The starting design was an 86-residue minibinder that laid two helices against a mostly helical face of ClpS, the ATP-dependent Clp protease adapter protein, from Thermodesulfobacteriota. All structures here were modeled rather than measured, so every effect on binding should be read as a prediction.

Target sequence: MSKMATKTDNSPNSDTITRHDSAQPPRYQVIMHNDDYTTMEFVIEVLQTIFRKNPADATHVMLTIHTQGQAVCGNYPYEVAETKVAQAHQRASAAGYPLRCSMNSI

Starting binder sequence: SSIEEILREAREYAEFYEEVHELLLEEMEKSLKKGDRRLFDGFAKVFRARTKAFEGYVEAHPSVKGFISKIEKLKKRLEELVEAMQ

This is the structural model for those sequences.
């Protein structure tokens, strides 16, 4: 059977759940980076909506971005991580902010 | 029991909320020392919005009603920092 055959769940969970006995897909962490122009309120909103953090967690991640220069927003399969990064950039651009996210394999 | 689980989760959430607001106050203190009004005002705005939301949570979860006095202490510290910034 070719490597293109899917033996894993085809609906990747946005919150890192793997439910099959097939090989677990590679995970990617999404990182949000600090800047001097994006408001704290906007960062918290993106973390709550796109990255599904509860209010206290979103605030803590925002504080980490401020104090450490960046923070992990979550871990996801490749396609989910790519989608969330694109969504964050699109929302930031529409609001006039230079907010950037990146993703790394883990 | 599931009742014990619910009570434990509410307490853990309230404790984490308090920790996060302590961190916000610490960042406000740093901003005050640097004279950075923009950062100070940003953290204060987040603090106030989250405090109002948490007061509603405590009202809905009687098991953590004891956190009302802790919330009032945090709000008092915020007012002291706001006064110092002026």
């Amino acid at each position: 059977m070719s490597k293109m055959a899917t033996k894993t769940d085809n609906s990747p969970n946005s919150d890192t759940i793997t439910r099959h006995d097939s090989a677990q897909p590679p995970r990617y962490q999404v990182i949000m980076h600090n800047d001097d122009y994006t408001t704290m309120e906007f960062v918290i909103e993106v973390l709550q909506t796109i990255f599904r953090k509860n209010p206290a967690d979103a605030t803590h991640v925002m504080l980490t971005i401020h104090t450490q220069g960046q923070a992990v927003c979550g871990n996801y399969p490749y396609e989910v991580a790519e989608t969330k990064v694109a969504q964050a950039h699109q929302r930031a651009s529409a609001a006039g902010y230079p907010l950037r996210c990146s993703m790394n394999s883990i | 029991s599931s009742i014990e689980e619910i009570l434990r989760e509410a307490r853990e959430y309230a404790e984490f909320y308090e920790e996060v607001h302590e961190l916000l106050l610490e960042e406000m203190e740093k901003s005050l020392k640097k004279g950075d009004r923009r950062l100070f005002d940003g953290f204060a705005k987040v603090f106030r919005a989250r405090t109002k939301a948490f007061e509603g949570y405590v009202e809905a979860h009687p098991s953590v009603k004891g956190f009302i006095s802790k919330i009032e202490k945090l709000k008092k510290r915020l007012e002291e920092l706001v006064e110092a910034m002026q």

On the binder's first helix, Phe16, Val20, Leu24 and Glu27 followed the target helix running from Ala56 to Thr67. On its second helix, Leu39, Phe43 and Val46 covered a largely nonpolar patch formed by target Met40, Ile44, Met62, Leu63 and His66. Nearby, binder Lys45 formed a salt bridge with target Glu41, while binder Arg50 hydrogen-bonded to target Gln48 and Thr59 and rested against Pro55. This design served as the first lead.

## Variant 1: Leu24 to Phe

Binder Leu24, which lay against target Thr59 and Leu63, was changed to Phe. Relative to the current lead, the substitution was predicted to be highly detrimental to binding. The variant could not be placed reliably on the target, so its contacts were unknown. A rigid aromatic ring may have been too bulky for the space between the helices.

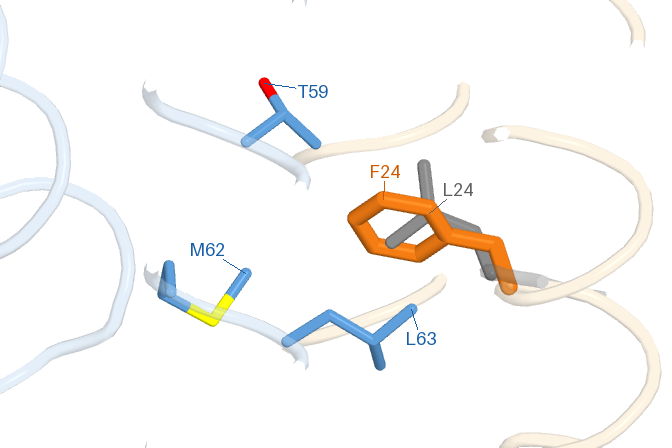
Leu24 to Phe, with the old side chain in gray, the new one in orange, and target Thr59, Met62 and Leu63 in blue. Here and below, any dashes link polar atoms that lie close in one sampled model; the text counts only contacts that most of the models share.

## Variant 2: Phe16 to Ile

Binder Phe16, whose ring covered target Ala56, Asp57 and His60, was changed to Ile. In the model, this appeared to leave the binder worse at binding the target. No dependable bound arrangement emerged. Ile kept the hydrophobic character, which suggested that the reach or flat shape of the ring also mattered.

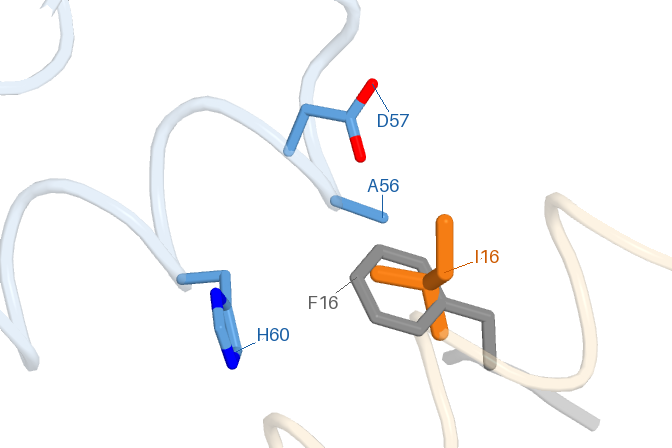
Phe16 to Ile beside target Ala56, Asp57 and His60.

## Variant 3: Val46 to Met

Binder Val46, nestled among target Met40, Ile44 and Met62, was changed to Met. Binding was expected to be much weaker than the current lead's. The model gave no trustworthy placement. Although Met is nonpolar and flexible, it was probably too long for a site that Val already filled.

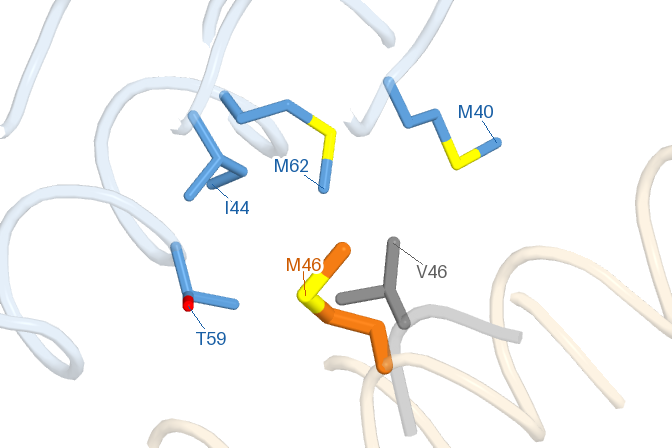
Val46 to Met among target Met40, Ile44, Thr59 and Met62.

## Variant 4: Phe16 to Leu

Leu replaced binder Phe16 over target Ala56, Asp57 and His60. Adding this substitution was predicted to make binding weaker. Leu16 reached only Ala56, and on the other helix binder Phe43 lost its contact with target Met62. The smaller aliphatic side chain apparently could not span the surface that the ring had covered.

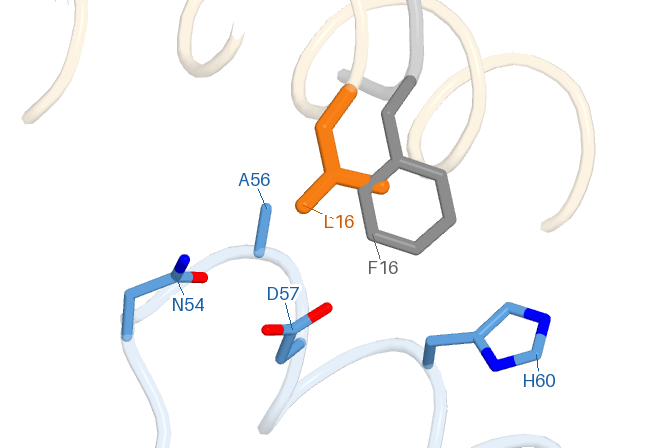
Phe16 to Leu with target Asn54, Ala56, Asp57 and His60.

## Variant 5: Phe16 to His

Binder Phe16 was next changed to His, offering a different ring to target Ala56, Asp57 and His60. The substitution was predicted to be detrimental to binding relative to the current lead. How the variant sat remained uncertain. His is smaller and more polar than Phe, and together with Ile and Leu it pointed to a preference for a broad, nonpolar ring.

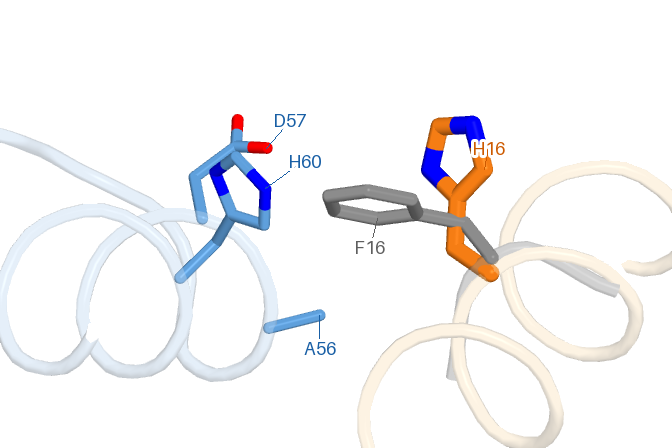
Phe16 to His, overlaid on the earlier design's pose, with target Ala56, Asp57 and His60.

## Variant 6: Val20 to Ile

Binder Val20, which touched target Thr59 and His60 from the first helix, was changed to Ile. In the model, this appeared to leave the binder better at binding the target. Ile20 met the same target residues. Its extra carbon may have filled a little spare room while preserving the branched shape of Val. This variant became the current lead, and Ile20 was carried forward.

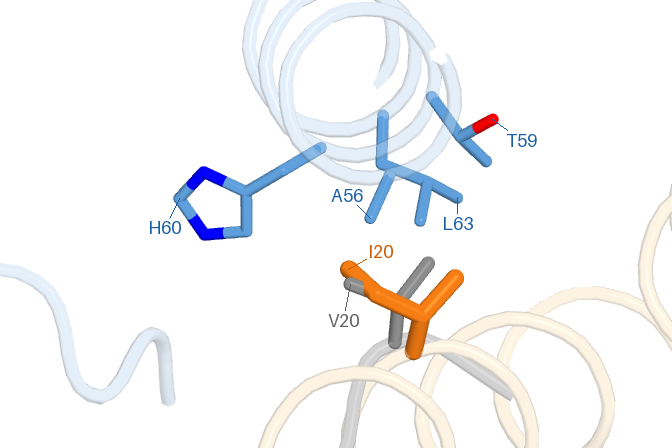
Val20 to Ile facing target Ala56, Thr59, His60 and Leu63.

## Variant 7: Val46 to Lys

Lys replaced binder Val46 against target Met40, Ile44 and Met62. For this variant, binding was expected to be far weaker than the current lead's. The modeling did not settle on a bound position. Lys probably shared the excess length of Met and added the cost of burying a charge among nonpolar side chains.

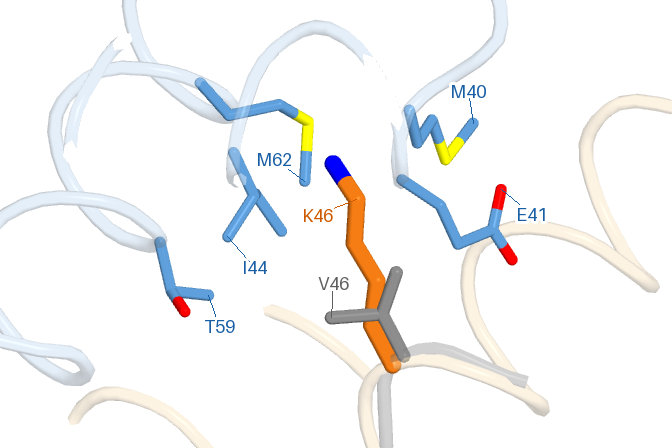
Val46 to Lys, overlaid on the earlier design's pose, with target Met40, Glu41, Ile44, Thr59 and Met62.

## Variant 8: Ile20 to Tyr

Binder Ile20, in contact with target Thr59 and His60, was changed to Tyr. Adding this substitution was predicted to weaken binding greatly. No reliable complex was obtained. Whatever room had accommodated the step from Val to Ile was probably too small for a phenol ring.

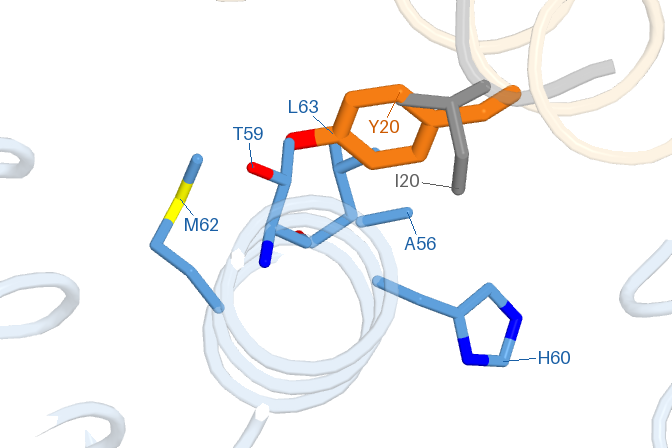
Ile20 to Tyr, superimposed on the earlier design's pose, with target Ala56, Thr59, His60 and Leu63.

## Variant 9: Glu15 to Ser

Binder Glu15, a first-helix residue with no persistent target contact, was changed to Ser. Relative to the current lead, the substitution was predicted to be roughly neutral for binding. Ser15 did not engage the target either, which probably explained the tolerance. Binder Glu27 regained a contact with target Thr67 seen in the starting design, without evident benefit. The lead kept Glu15.

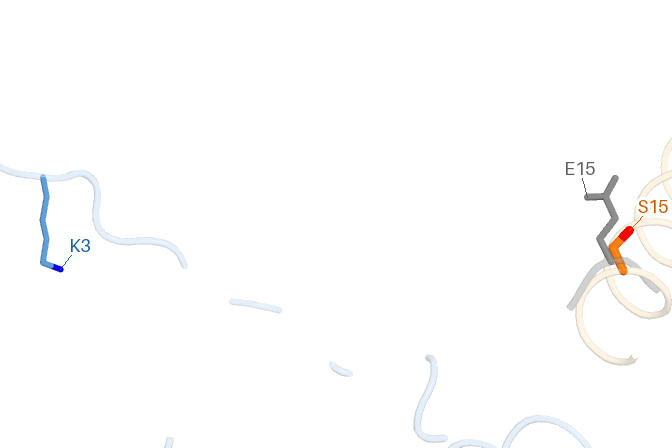
Glu15 to Ser, shown with target Lys3.

## Variant 10: Ile20 to Phe

Phe replaced binder Ile20 opposite target Thr59 and His60. In the model, this appeared to leave the binder far worse at binding. Its position on the target was unresolved. Since Phe lacks the hydroxyl of Tyr and also fared badly, the bulk of the ring was the likelier problem in both variants.

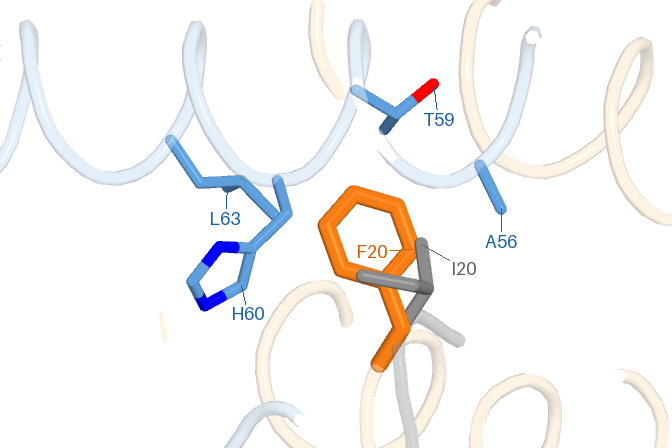
Ile20 to Phe, superimposed on the earlier design's pose, with target Ala56, Thr59, His60 and Leu63.

## Variant 11: Val46 to Thr

Binder Val46, seated against target Met40, Ile44 and Met62, was changed to Thr. Binding was expected to be much weaker than the current lead's. Thr46 only grazed those residues and target Thr59, and binder Lys45 no longer packed against target Glu41. Thr has nearly the shape of Val, with a hydroxyl in place of a methyl. Taken with Met and Lys, this suggested that the site needed a side chain both compact and nonpolar.

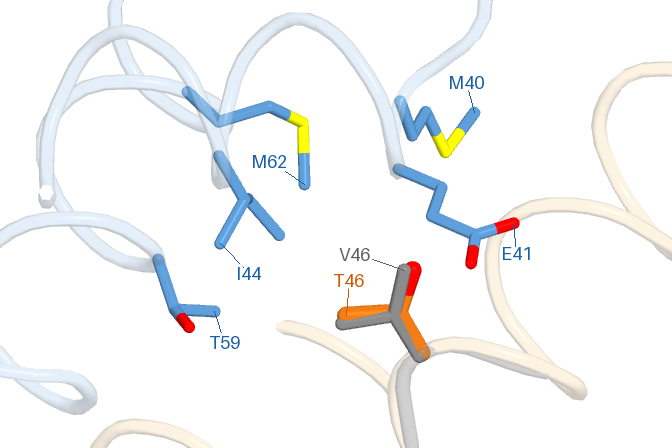
Val46 to Thr among target Met40, Glu41, Ile44, Thr59 and Met62.

## Variant 12: Leu39 to Phe

Binder Leu39, which in the current lead only brushed target Met40 and His66, was changed to Phe. Adding this substitution was predicted to make binding much weaker. Yet Phe39 settled against both residues, and binder Arg50 regained contact with target Pro55. These contacts did not explain the result, a reminder that more contact need not mean a better design.

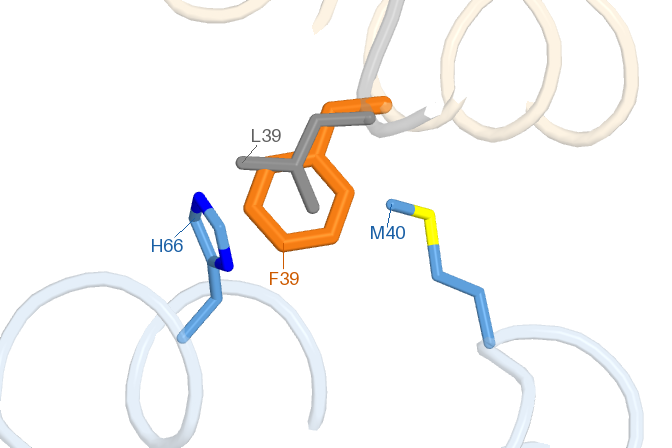
Leu39 to Phe beside target Met40 and His66.

## Variant 13: Lys45 to Arg

Binder Lys45, which lay against target Glu41 and formed a salt bridge with it, was changed to Arg. The substitution was predicted to be beneficial for binding relative to the current lead. Arg45 kept the salt bridge, though not the packing, and binder Arg38 gained a hydrogen bond to the backbone of target Asp36. The flat guanidinium group may have paired with the carboxylate more favorably than the Lys amine had. This variant, carrying Ile20 and Arg45, became the current lead.

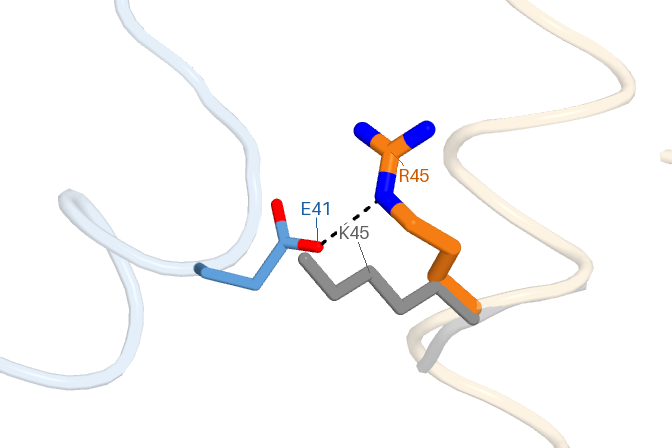
Lys45 to Arg opposite target Glu41.

## Variant 14: Arg50 to Leu

Binder Arg50 was changed to Leu. In the current lead, this second-helix residue rested on target Thr59 without the hydrogen bonds it had made at the start. In the model, the substitution appeared to leave the binder far better at binding the target.

Leu50 lay against target Pro55, as binder Ala53 now did too, and binder Tyr13 gained a hydrogen bond to target Asn54. Binder Arg38 lost its bond to target Asp36, and binder Phe43 its contact with target Met62. Replacing a long, charged side chain with a shorter, nonpolar one probably let the helix settle against the proline ring. Leu50 joined Ile20 and Arg45 in the current lead.

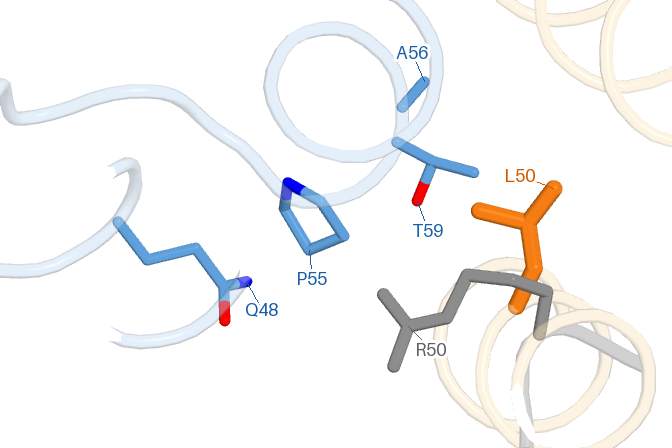
Arg50 to Leu with target Gln48, Pro55, Ala56 and Thr59.

## Variant 15: Leu50 to Pro

Pro replaced binder Leu50 against target Pro55. For this variant, binding was expected to be far weaker than the current lead's. Pro50 made no lasting target contact. Binder Tyr13 also lost its hydrogen bond and packing with target Asn54, and binder Tyr17 came away from target Ala56. Proline lacks the backbone hydrogen bond donor that a helix relies on, so it may have distorted the second helix and shifted the first.

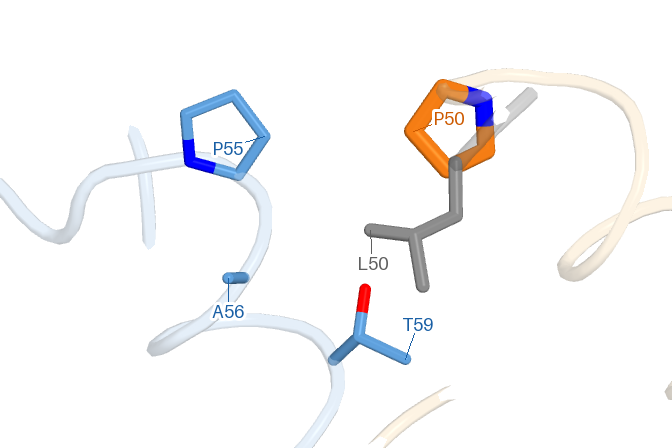
Leu50 to Pro with target Pro55, Ala56 and Thr59.

## Variant 16: Tyr13 to Glu

Binder Tyr13, on the first helix, was changed to Glu. It had hydrogen-bonded to target Asn54 and Asp57 and leaned on Asn54 and Ala56. Adding this substitution was predicted to make little difference to binding. Glu13 retained only the hydrogen bond to Asn54, suggesting that the other contacts of Tyr were dispensable. The lead kept Tyr13.

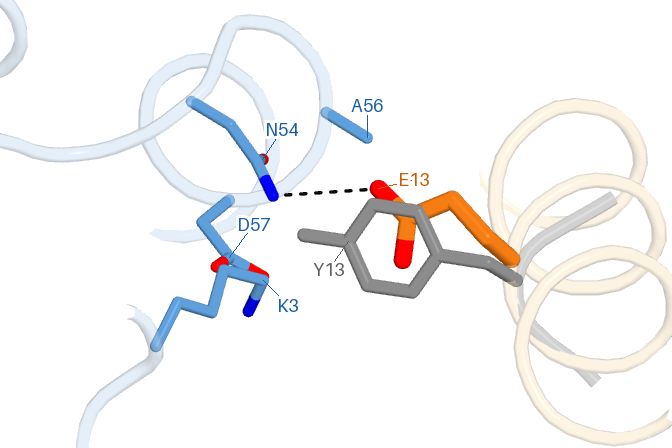
Tyr13 to Glu with target Lys3, Asn54, Ala56 and Asp57.

## The final design

The best design overall combined Val20 to Ile, Lys45 to Arg and Arg50 to Leu. It was predicted to bind far better than the starting design, and its interface was modeled with confidence.

Final binder sequence: SSIEEILREAREYAEFYEEIHELLLEEMEKSLKKGDRRLFDGFARVFRALTKAFEGYVEAHPSVKGFISKIEKLKKRLEELVEAMQ

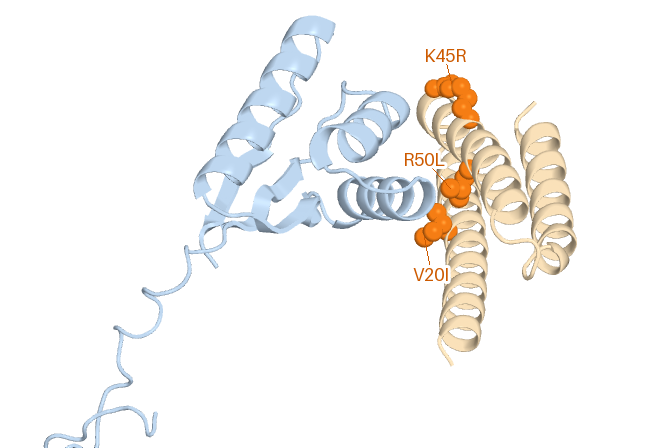
The final complex, with the target in pale blue, the binder in pale orange, and binder Ile20, Arg45 and Leu50 as orange spheres.

## What this target wanted from a binder

The predictions favored a closely fitted, nonpolar interface shared between two helices. On the binder's first helix, this meant a broad Phe ring at position 16 over target Ala56, Asp57 and His60, Ile at 20 against Thr59 and His60, and Leu at 24 against Thr59 and Leu63. On the second, it meant compact Val at 46 among target Met40, Ile44 and Met62, Leu at 39 beside His66, and helix-compatible Leu at 50 against Pro55. Binder Phe43 also covered target Met40, Leu63 and His66, although it was never varied. Charge was favored where it had a partner, with Arg at binder position 45 opposite target Glu41, while positions 13 and 15 each tolerated the one substitution tried.

The predictions argued against aromatic bulk at binder positions 20, 24 and 39, smaller side chains at 16, longer or polar ones at 46, and Arg or Pro at 50.